The starting design is a 70-residue minibinder against the secreted RxLR effector protein RXLR-C04 from Plasmopara halstedii.

Target sequence: SLRAIMSDTASGNGLGTRILRQTNDSDDLEPIRHAMLDMELLEKIAKDPKYAEEVFGNWRHNGQTKAEMENRLQSNGLLGKYRFIIDRYAEHLANSE

Starting design: MSEAEEIIKDLKSPIKNFNETMDLMIKAVEELETGDPKRALRKIKILKSSANFTLGLIMYHLKKLIEVLQ

Predicted structure:
């Protein structure tokens, strides 16, 4: 019933809740978000400093900002584990001025 | 493993992901015509950002591969 549906939304929240539900309608994009941030790639960056510098150079050449890379990791739930890669990228950007 | 073999290994996932991104882009563009255009536009922005990032990585590794094989 309508009452049950509104109770299940838990708060009858304003616009923010509706926006989050519409963002969730992008579920068919999850494989692309996950694959774009392949953990095998991130682990190789973490373990191989020479590879990391080449990848960071590529990111910088393509204009990827620190904030954009943070957003990519955050939207895939990986920022907590891999924030140190973002910190290293920021240092790369600073040293490349 | 040779430098070329390592680069080829590193290229496989990004190429596959780029292809999947394009398949999803086709569907998102179709949604502009037949669905909710605001939702379709948001999907297109996400897919464009993902494609740009992935293509950049592919092109970098291809450039390295060409240099190694010359």
């Amino acid at each position: 019933s309508l009452r049950a549906i509104m109770s299940d939304t838990a708060s009858g929240n304003g616009l923010g809740t509706r926006i989050l539900r519409q963002t969730n309608d992008s579920d068919d994009l999850e494989p692309i978000r996950h694959a774009m941030l392949d953990m095998e790639l991130l682990e190789k960056i973490a373990k191989d400093p020479k590879y990391a510098e080449e990848v960071f150079g590529n990111w910088r050449h393509n204009g990827q900002t620190k904030a954009e890379m943070e957003n990519r990791l955050q939207s895939n739930g990986l920022l907590g584990k891999y924030r140190f890669i973002i910190d290293r990228y920021a240092e790369h950007l600073a040293n490349s001025e | 493993m040779s430098e070329a073999e390592e680069i080829i290994k590193d290229l496989k996932s990004p190429i596959k992901n780029f292809n999947e991104t394009m398949d999803l882009m086709i569907k998102a563009v179709e949604e502009l015509e037949t669905g909710d255009p605001k939702r379709a536009l948001r999907k297109i922005k996400i897919l464009k950002s993902s494609a740009n990032f992935t293509l950049g990585l592919i092109m970098y590794h291809l450039k390295k591969l060409i240099e190694v094989l010359q």

Two binder helices lie against the target. On helix 1, E6 and D10 form salt bridges with target K44, and S13 hydrogen-bonds to target D38. On helix 2, R39 and K43 pair with target D25 and D28, F53 sits near target W59 and M69, and Y60 and K64 meet target E54. All structures and binding effects here are computed estimates that would need confirming by experiment.

## Variant 1: N17I/F53V

Binder N17, on helix 1, rests against target A35, while F53 touches target M36, W59, Q64, M69 and R72. With N17I/F53V, predicted binding goes down. No reliable placement emerges, so contacts cannot show which change is responsible. The starting design stays.

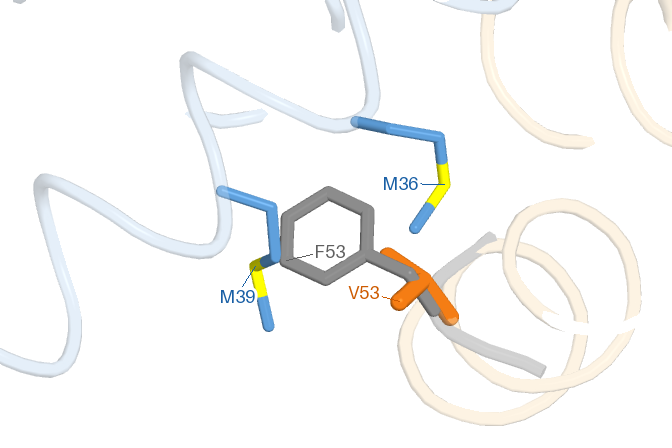
F53V near target M36 and M39, with the old side chain gray, the new one orange and target residues blue. In every panel, a dashed line is a polar contact in that particular model; only those that persist from model to model count as bonds in the text.

## Variant 2: N17E

This change puts a negative charge on the residue beside target A35. The N17E complex is predicted to hold about as tightly as the starting one. The binder shifts, and E17 reaches target S1 and L2 and forms a salt bridge with R33. Binder E6 loses its bridge to target K44, so gains and losses may cancel. N17 is kept.

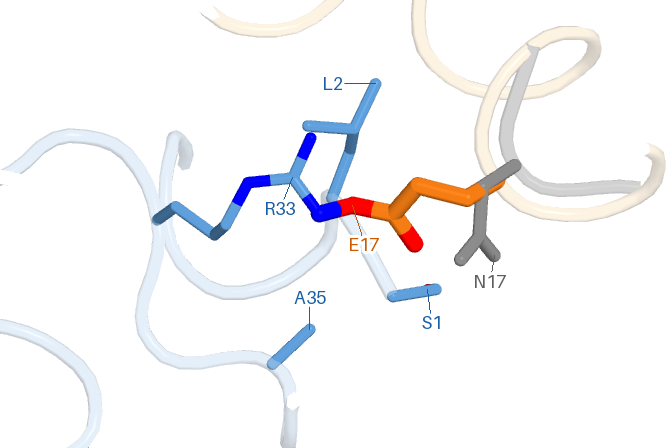
N17E with target S1, L2, R33 and A35.

## Variant 3: R42T

Binder R42, on helix 2, has no lasting contact with the target. If it becomes threonine, the binder is expected to bind about equally well. That would fit a side chain contributing little, although this variant's placement is uncertain. The change is not adopted.

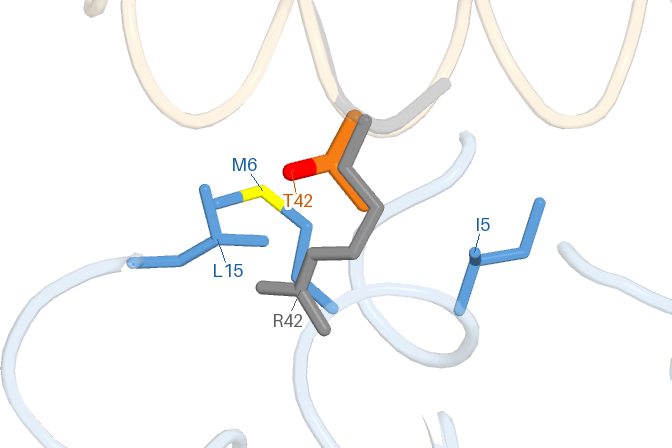
R42T with target I5, M6 and L15.

## Variant 4: S50D/F53M/L57F

Along helix 2, S50 touches target M36, F53 occupies the patch around target W59 and M69, and L57 only grazes target L41 and N58. The binder with S50D/F53M/L57F is predicted to outbind the starting design by a wide margin, and becomes the best design so far.

In a shifted pose, D50 forms a salt bridge with target R72. M53 fits against target L37, W59, Q64 and M69, with a backbone hydrogen bond to W59. F57 nestles among target L41, L42, I45, Y51, V55 and W59. The ring plausibly fills a hydrophobic pocket that leucine hardly reached, while aspartate complements the arginine, but the changes arrive together and share the credit.

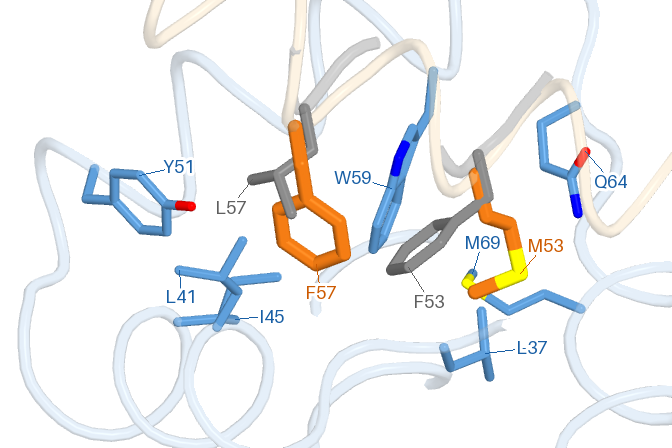
F53M and L57F among target L37, L41, I45, Y51, W59 and M69.

## Variant 5: F57G/Y60F

Binder F57 sits in that pocket, and Y60, a turn further along, lies against target Y51 and E54. With F57G/Y60F, predicted binding falls sharply, and the pair is dropped. The complex has no dependable geometry. Glycine would empty the pocket and can destabilize a helix, though losing the tyrosine hydroxyl may also matter.

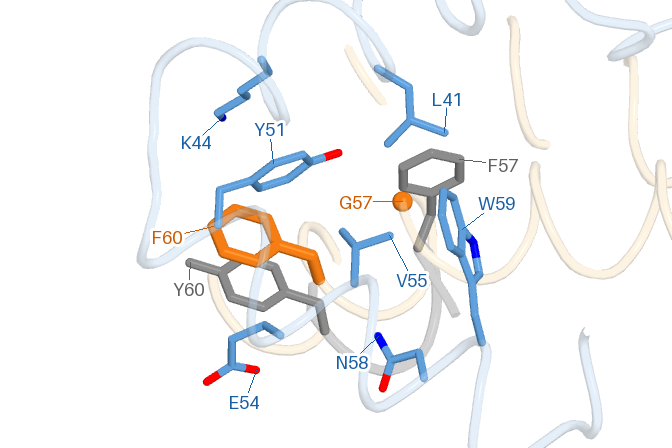
F57G and Y60F with target L41, Y51, E54, V55 and W59.

## Variant 6: D10F

On helix 1, D10 touches target L41 and pairs with target K44. The modelled D10F complex is about as tight as that of the best design so far. F10 keeps the L41 contact without the salt bridge, and binder N17 gains a hydrogen bond to the backbone of target H34. The charge pair appears dispensable, but D10 stays.

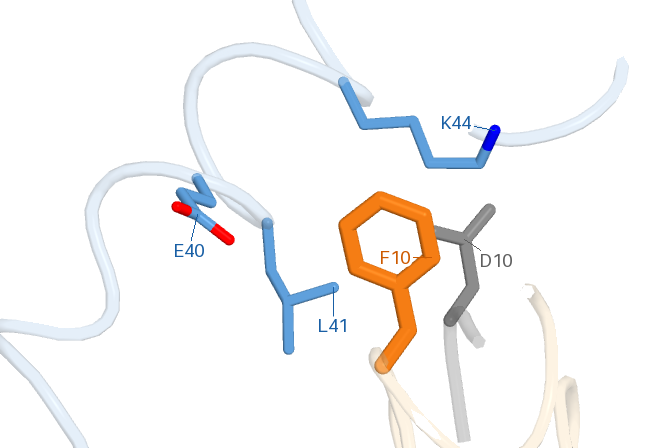
D10F with target E40, L41 and K44.

## Variant 7: E20F/T54D

E20 on helix 1 only brushes target M36, and T54 on helix 2 hydrogen-bonds to that residue's backbone. If E20F/T54D is made, the binder is predicted to bind better, so both changes carry forward.

F20 lies along target R33, H34 and A35. Binder D54 forms a salt bridge with target R72, while D50 gains a hydrogen bond to target H34. Either fuller coverage of the loop or the new charge pairing could explain the gain.

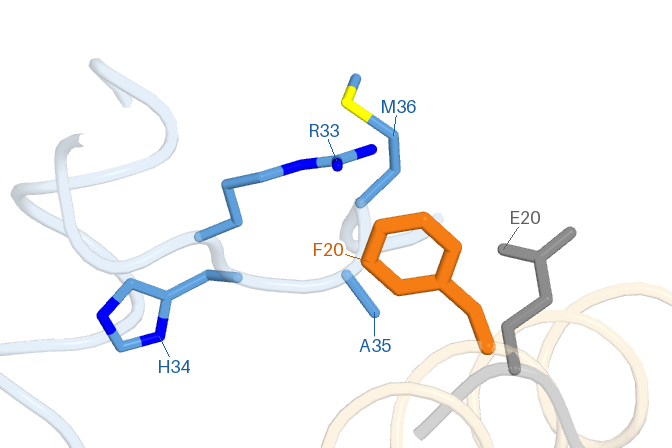
E20F beside target R33, H34, A35 and M36.

## Variant 8: S13K/F20N/D50T

Binder S13 hydrogen-bonds to target D38, F20 covers the target's R33 to A35 stretch, and D50 engages target H34 and R72. The binder with S13K/F20N/D50T is predicted to fall far short of the best design so far, and is set aside.

K13 still touches D38 but loses the hydrogen bond, and N20 hardly reaches H34. T50 hydrogen-bonds to R72 but no longer to H34. The likely cost is loosening several holds on the same target loop at once.

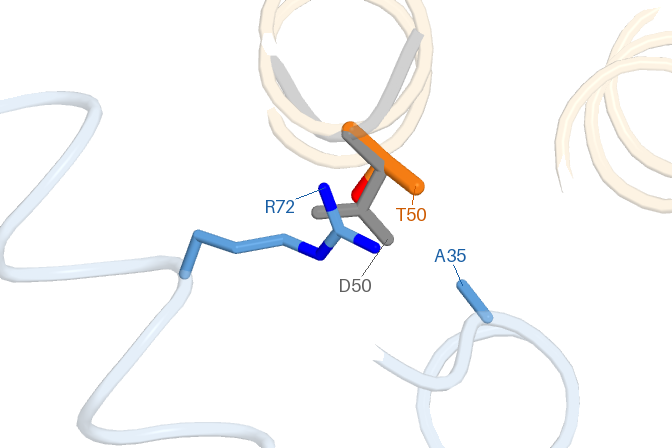
D50T with target A35 and R72.

## Variant 9: K43W/G56Y

On helix 2, K43 leans on target I32, and G56 makes a backbone hydrogen bond to target N58. Predicted binding drops steeply with K43W/G56Y, so neither is kept. No clear binding mode appears. Glycine may let the helix approach more closely than tyrosine allows, although the bulky tryptophan could also interfere.

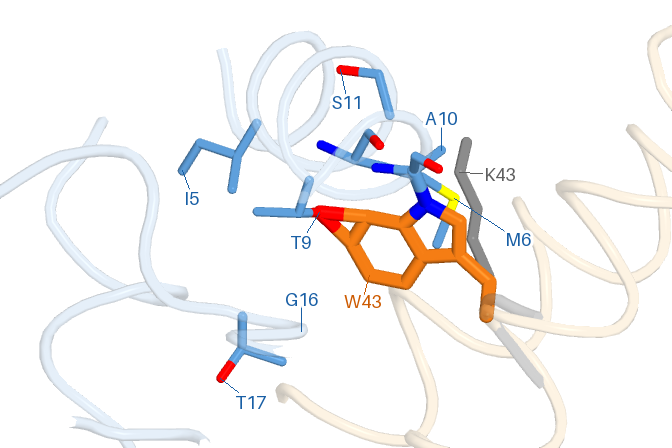
K43W near target I5, M6, T9 and A10.

## Variant 10: F20K/M53F/F57I

Binder F20 covers the loop around target H34, M53 touches target L37, W59, M69 and R72, and F57 fills the hydrophobic pocket. The F20K/M53F/F57I complex is predicted to be about as tight as the best design so far, which stays.

K20 only skims target A35, F53 keeps most of methionine's contacts, and I57 touches just W59. Binder L32 and P37 pick up target I5, which may compensate, but the contacts do not fully explain the tie. Neither F20 nor F57 appears irreplaceable.

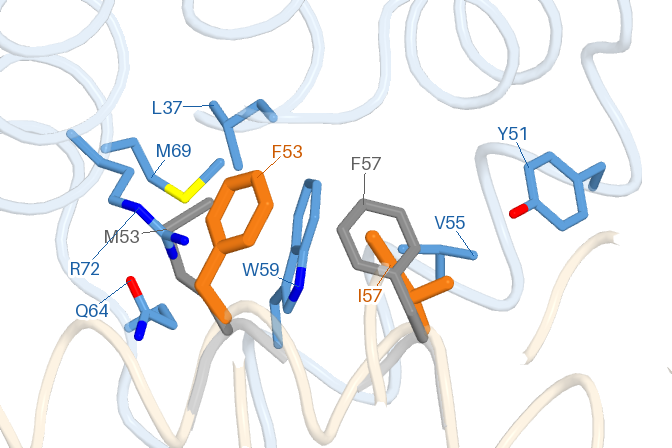
M53F and F57I with target L37, Y51, V55, W59 and M69.

## Variant 11: M53F/G56D/F57G

Binder M53 and F57 both press on target W59, while G56 meets target N58. If M53F/G56D/F57G is made, binding is expected to be much worse, and the set is discarded. There is no trustworthy pose to inspect. Since F53 was tolerated in variant 10, suspicion falls on adding a charged side chain at 56 and removing the hydrophobic one at 57.

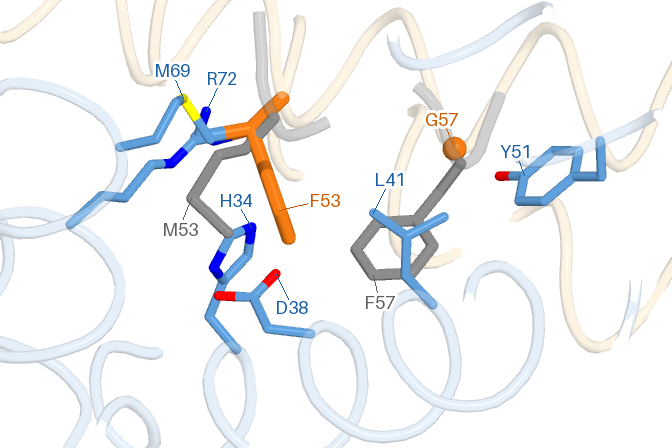
M53F and F57G with target H34, L41, Y51, M69 and R72.

## Variant 12: M53V

This change shortens the side chain facing target L37, W59, M69 and R72. The binder with M53V roughly matches the best design so far in predicted binding. Valine keeps the backbone hydrogen bond to W59 and touches W59, Q64 and M69, suggesting that methionine's length is unnecessary. M53 remains.

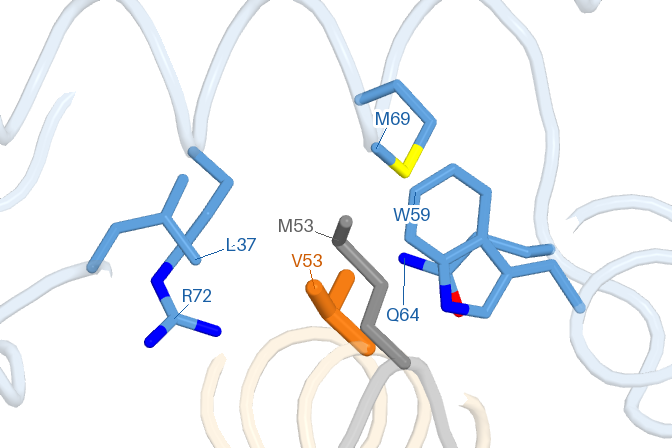
M53V with target L37, W59, Q64, M69 and R72.

## Variant 13: D10W/N52Y/M53H

Binder D10 pairs with target K44 but also sits near the like charge of target E40. On helix 2, N52 touches target N62, and M53 lies against target W59 and M69. With D10W/N52Y/M53H, predicted binding is essentially unchanged, and nothing carries forward.

The binder shifts, laying W10 across target E40, L41 and K44, and Y52 against target N62 and Q64. H53 retains W59 and M69 and hydrogen-bonds to target R72. Binder S13 loses its hold on target D38, which may help offset the new contacts.

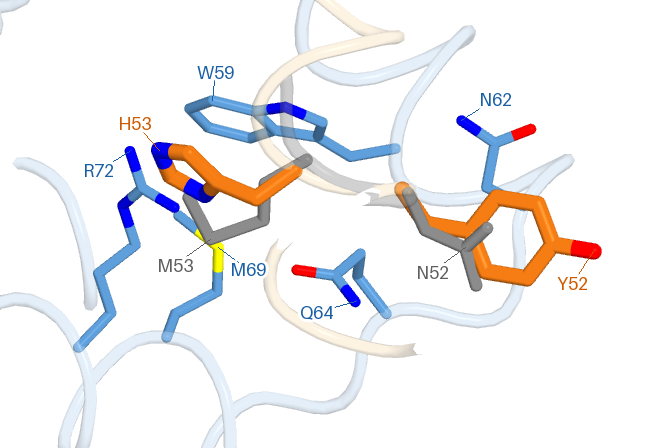
M53H and N52Y with target W59, N62, Q64, M69 and R72.

## Variant 14: G35H/N52L/Y60N

G35, in the binder's loop, has no regular target partner. N52 touches target N62, and Y60 rests on target Y51 and E54. The G35H/N52L/Y60N complex is computed to be about as tight as the best design so far, which is retained.

H35 reaches target R21, L52 stays against N62, and N60 hydrogen-bonds to E54. These positions seem adaptable, with a polar contact perhaps standing in for the tyrosine's packing.

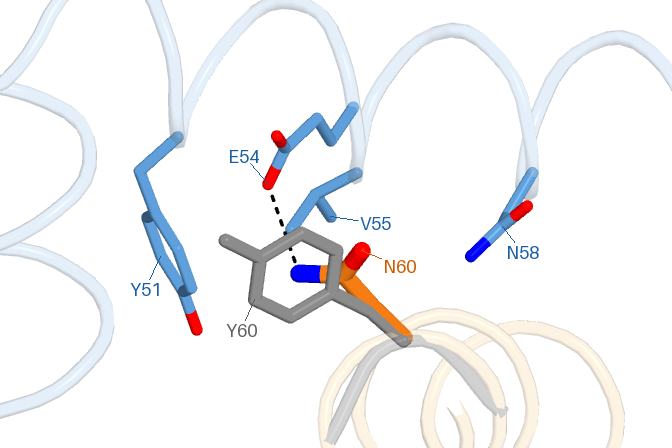
Y60N with target Y51, E54, V55 and N58.

## Variant 15: F20E/D50Q/F57G

Binder F20 lies along target R33 to A35, D50 links target H34 and R72, and F57 occupies the pocket beside target W59. With F20E/D50Q/F57G, the binder is expected to bind far worse, and the changes are dropped. Its position on the target is unresolved. The result echoes the other F57G variants, though disturbing the loop contacts may add to the loss.

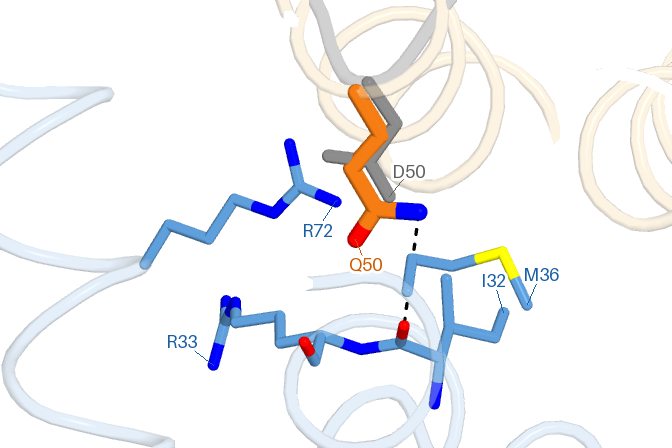
D50Q with target I32, R33, M36 and R72.

## Variant 16: M53A/G56L/F57M

Binder M53, G56 and F57 together face the target helix carrying N58 and W59. The binder with M53A/G56L/F57M is predicted to underperform the best design so far by a large margin, and is not kept. No convincing arrangement is found. Leucine may crowd N58 while alanine gives up packing, and methionine's effect at 57 cannot be separated from either.

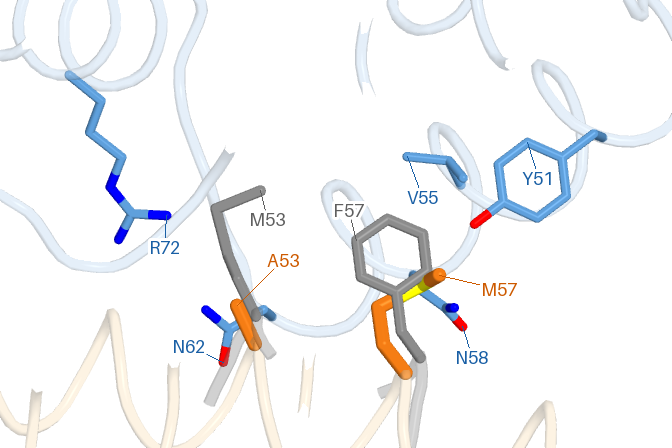
F57M and M53A with target Y51, V55, N58, N62 and R72.

## Variant 17: T21D

T21, on helix 1, makes only glancing contact with target A35. With T21D, predicted binding goes up, making this the best design so far.

D21 is still only marginally in touch with A35. Binder F20 loses contact with target H34, and R39 no longer rests against target D28, so the contacts do not explain the gain. Longer-range electrostatics or an effect on the binder's own helix are possible but unproven.

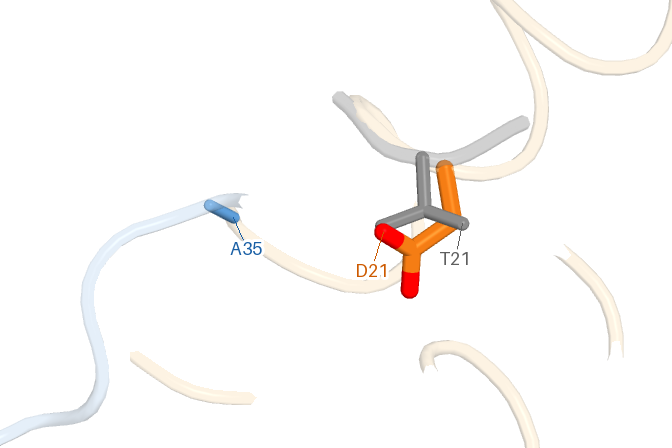
T21D beside target A35.

## Variant 18: M53T

Binder M53 now touches target L37, W59, Q64 and M69, with backbone hydrogen bonds to W59 and Q64. The M53T complex is predicted to hold about as tightly as the best design so far. Threonine preserves both backbone bonds, touches W59 and M69, and adds a hydrogen bond to Q64, perhaps making up for its smaller surface. Methionine stays.

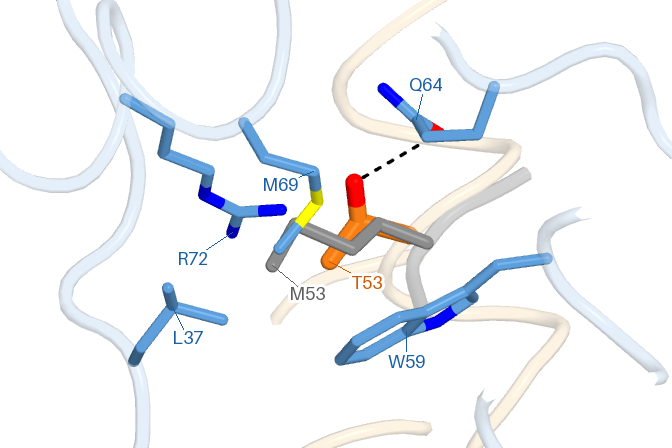
M53T with target L37, W59, Q64, M69 and R72.

## Variant 19: M53V/G56H

Binder M53 sits against target W59 and its neighbours, and G56 has its backbone bond to target N58. If M53V/G56H is made, predicted binding is much worse, and the pair is rejected. The binder has no well-defined placement. M53V alone was neutral before T21D was added, so histidine at 56 is the likely cause, probably for lack of room.

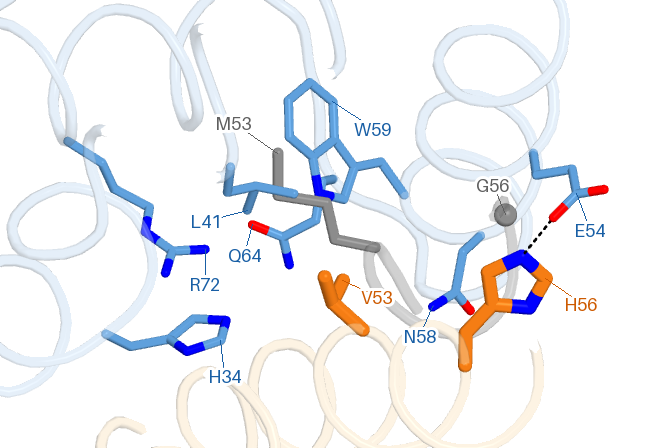
M53V and G56H with target E54, N58, W59, Q64 and R72.

## The final design

The best design overall is variant 17, which carries E20F/T21D/S50D/F53M/T54D/L57F and is predicted to bind far better than the start, with a confidently modelled interface.

Final sequence: MSEAEEIIKDLKSPIKNFNFDMDLMIKAVEELETGDPKRALRKIKILKSDANMDLGFIMYHLKKLIEVLQ

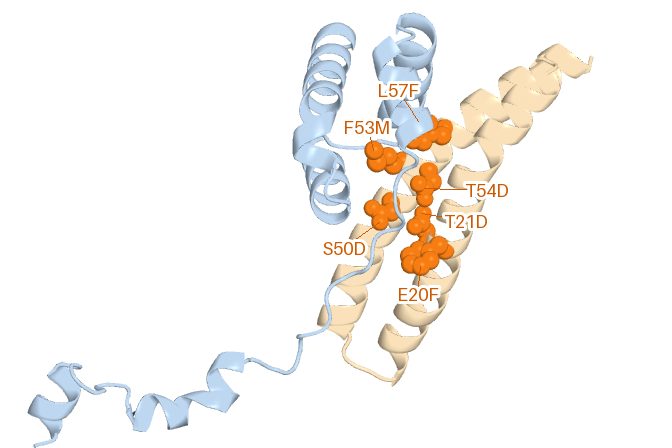
The whole final complex, with the target pale blue, the binder pale orange and side chains that differ from the start as orange spheres.

## What this target wants

The predictions favor a hydrophobic side chain at binder position 57, facing target L41, I45, Y51, V55 and W59. Phenylalanine reaches across this pocket, although isoleucine is tolerated in one combination. Next door they favor G56, close against target N58. Position 53 is permissive: methionine, valine and threonine perform alike, as do phenylalanine and histidine in certain combinations, all keeping contact with target W59 and M69.

Around this core, the predictions favor aspartates at binder positions 50 and 54, near target H34 and R72, though neither is tested alone. On helix 1, S13 hydrogen-bonds to target D38, and F20 covers target R33 and A35 without seeming essential. D21 helps on its own for reasons the contacts leave open. Binder positions 10, 35, 52 and 60 accept quite different side chains without a predicted gain.

The main things to avoid are glycine at 57 and a larger residue at 56. Every variant with either has far worse predicted binding, though each also carries other changes. The predictions likewise argue against giving up the loop contacts of binder S13, F20 and D50 together.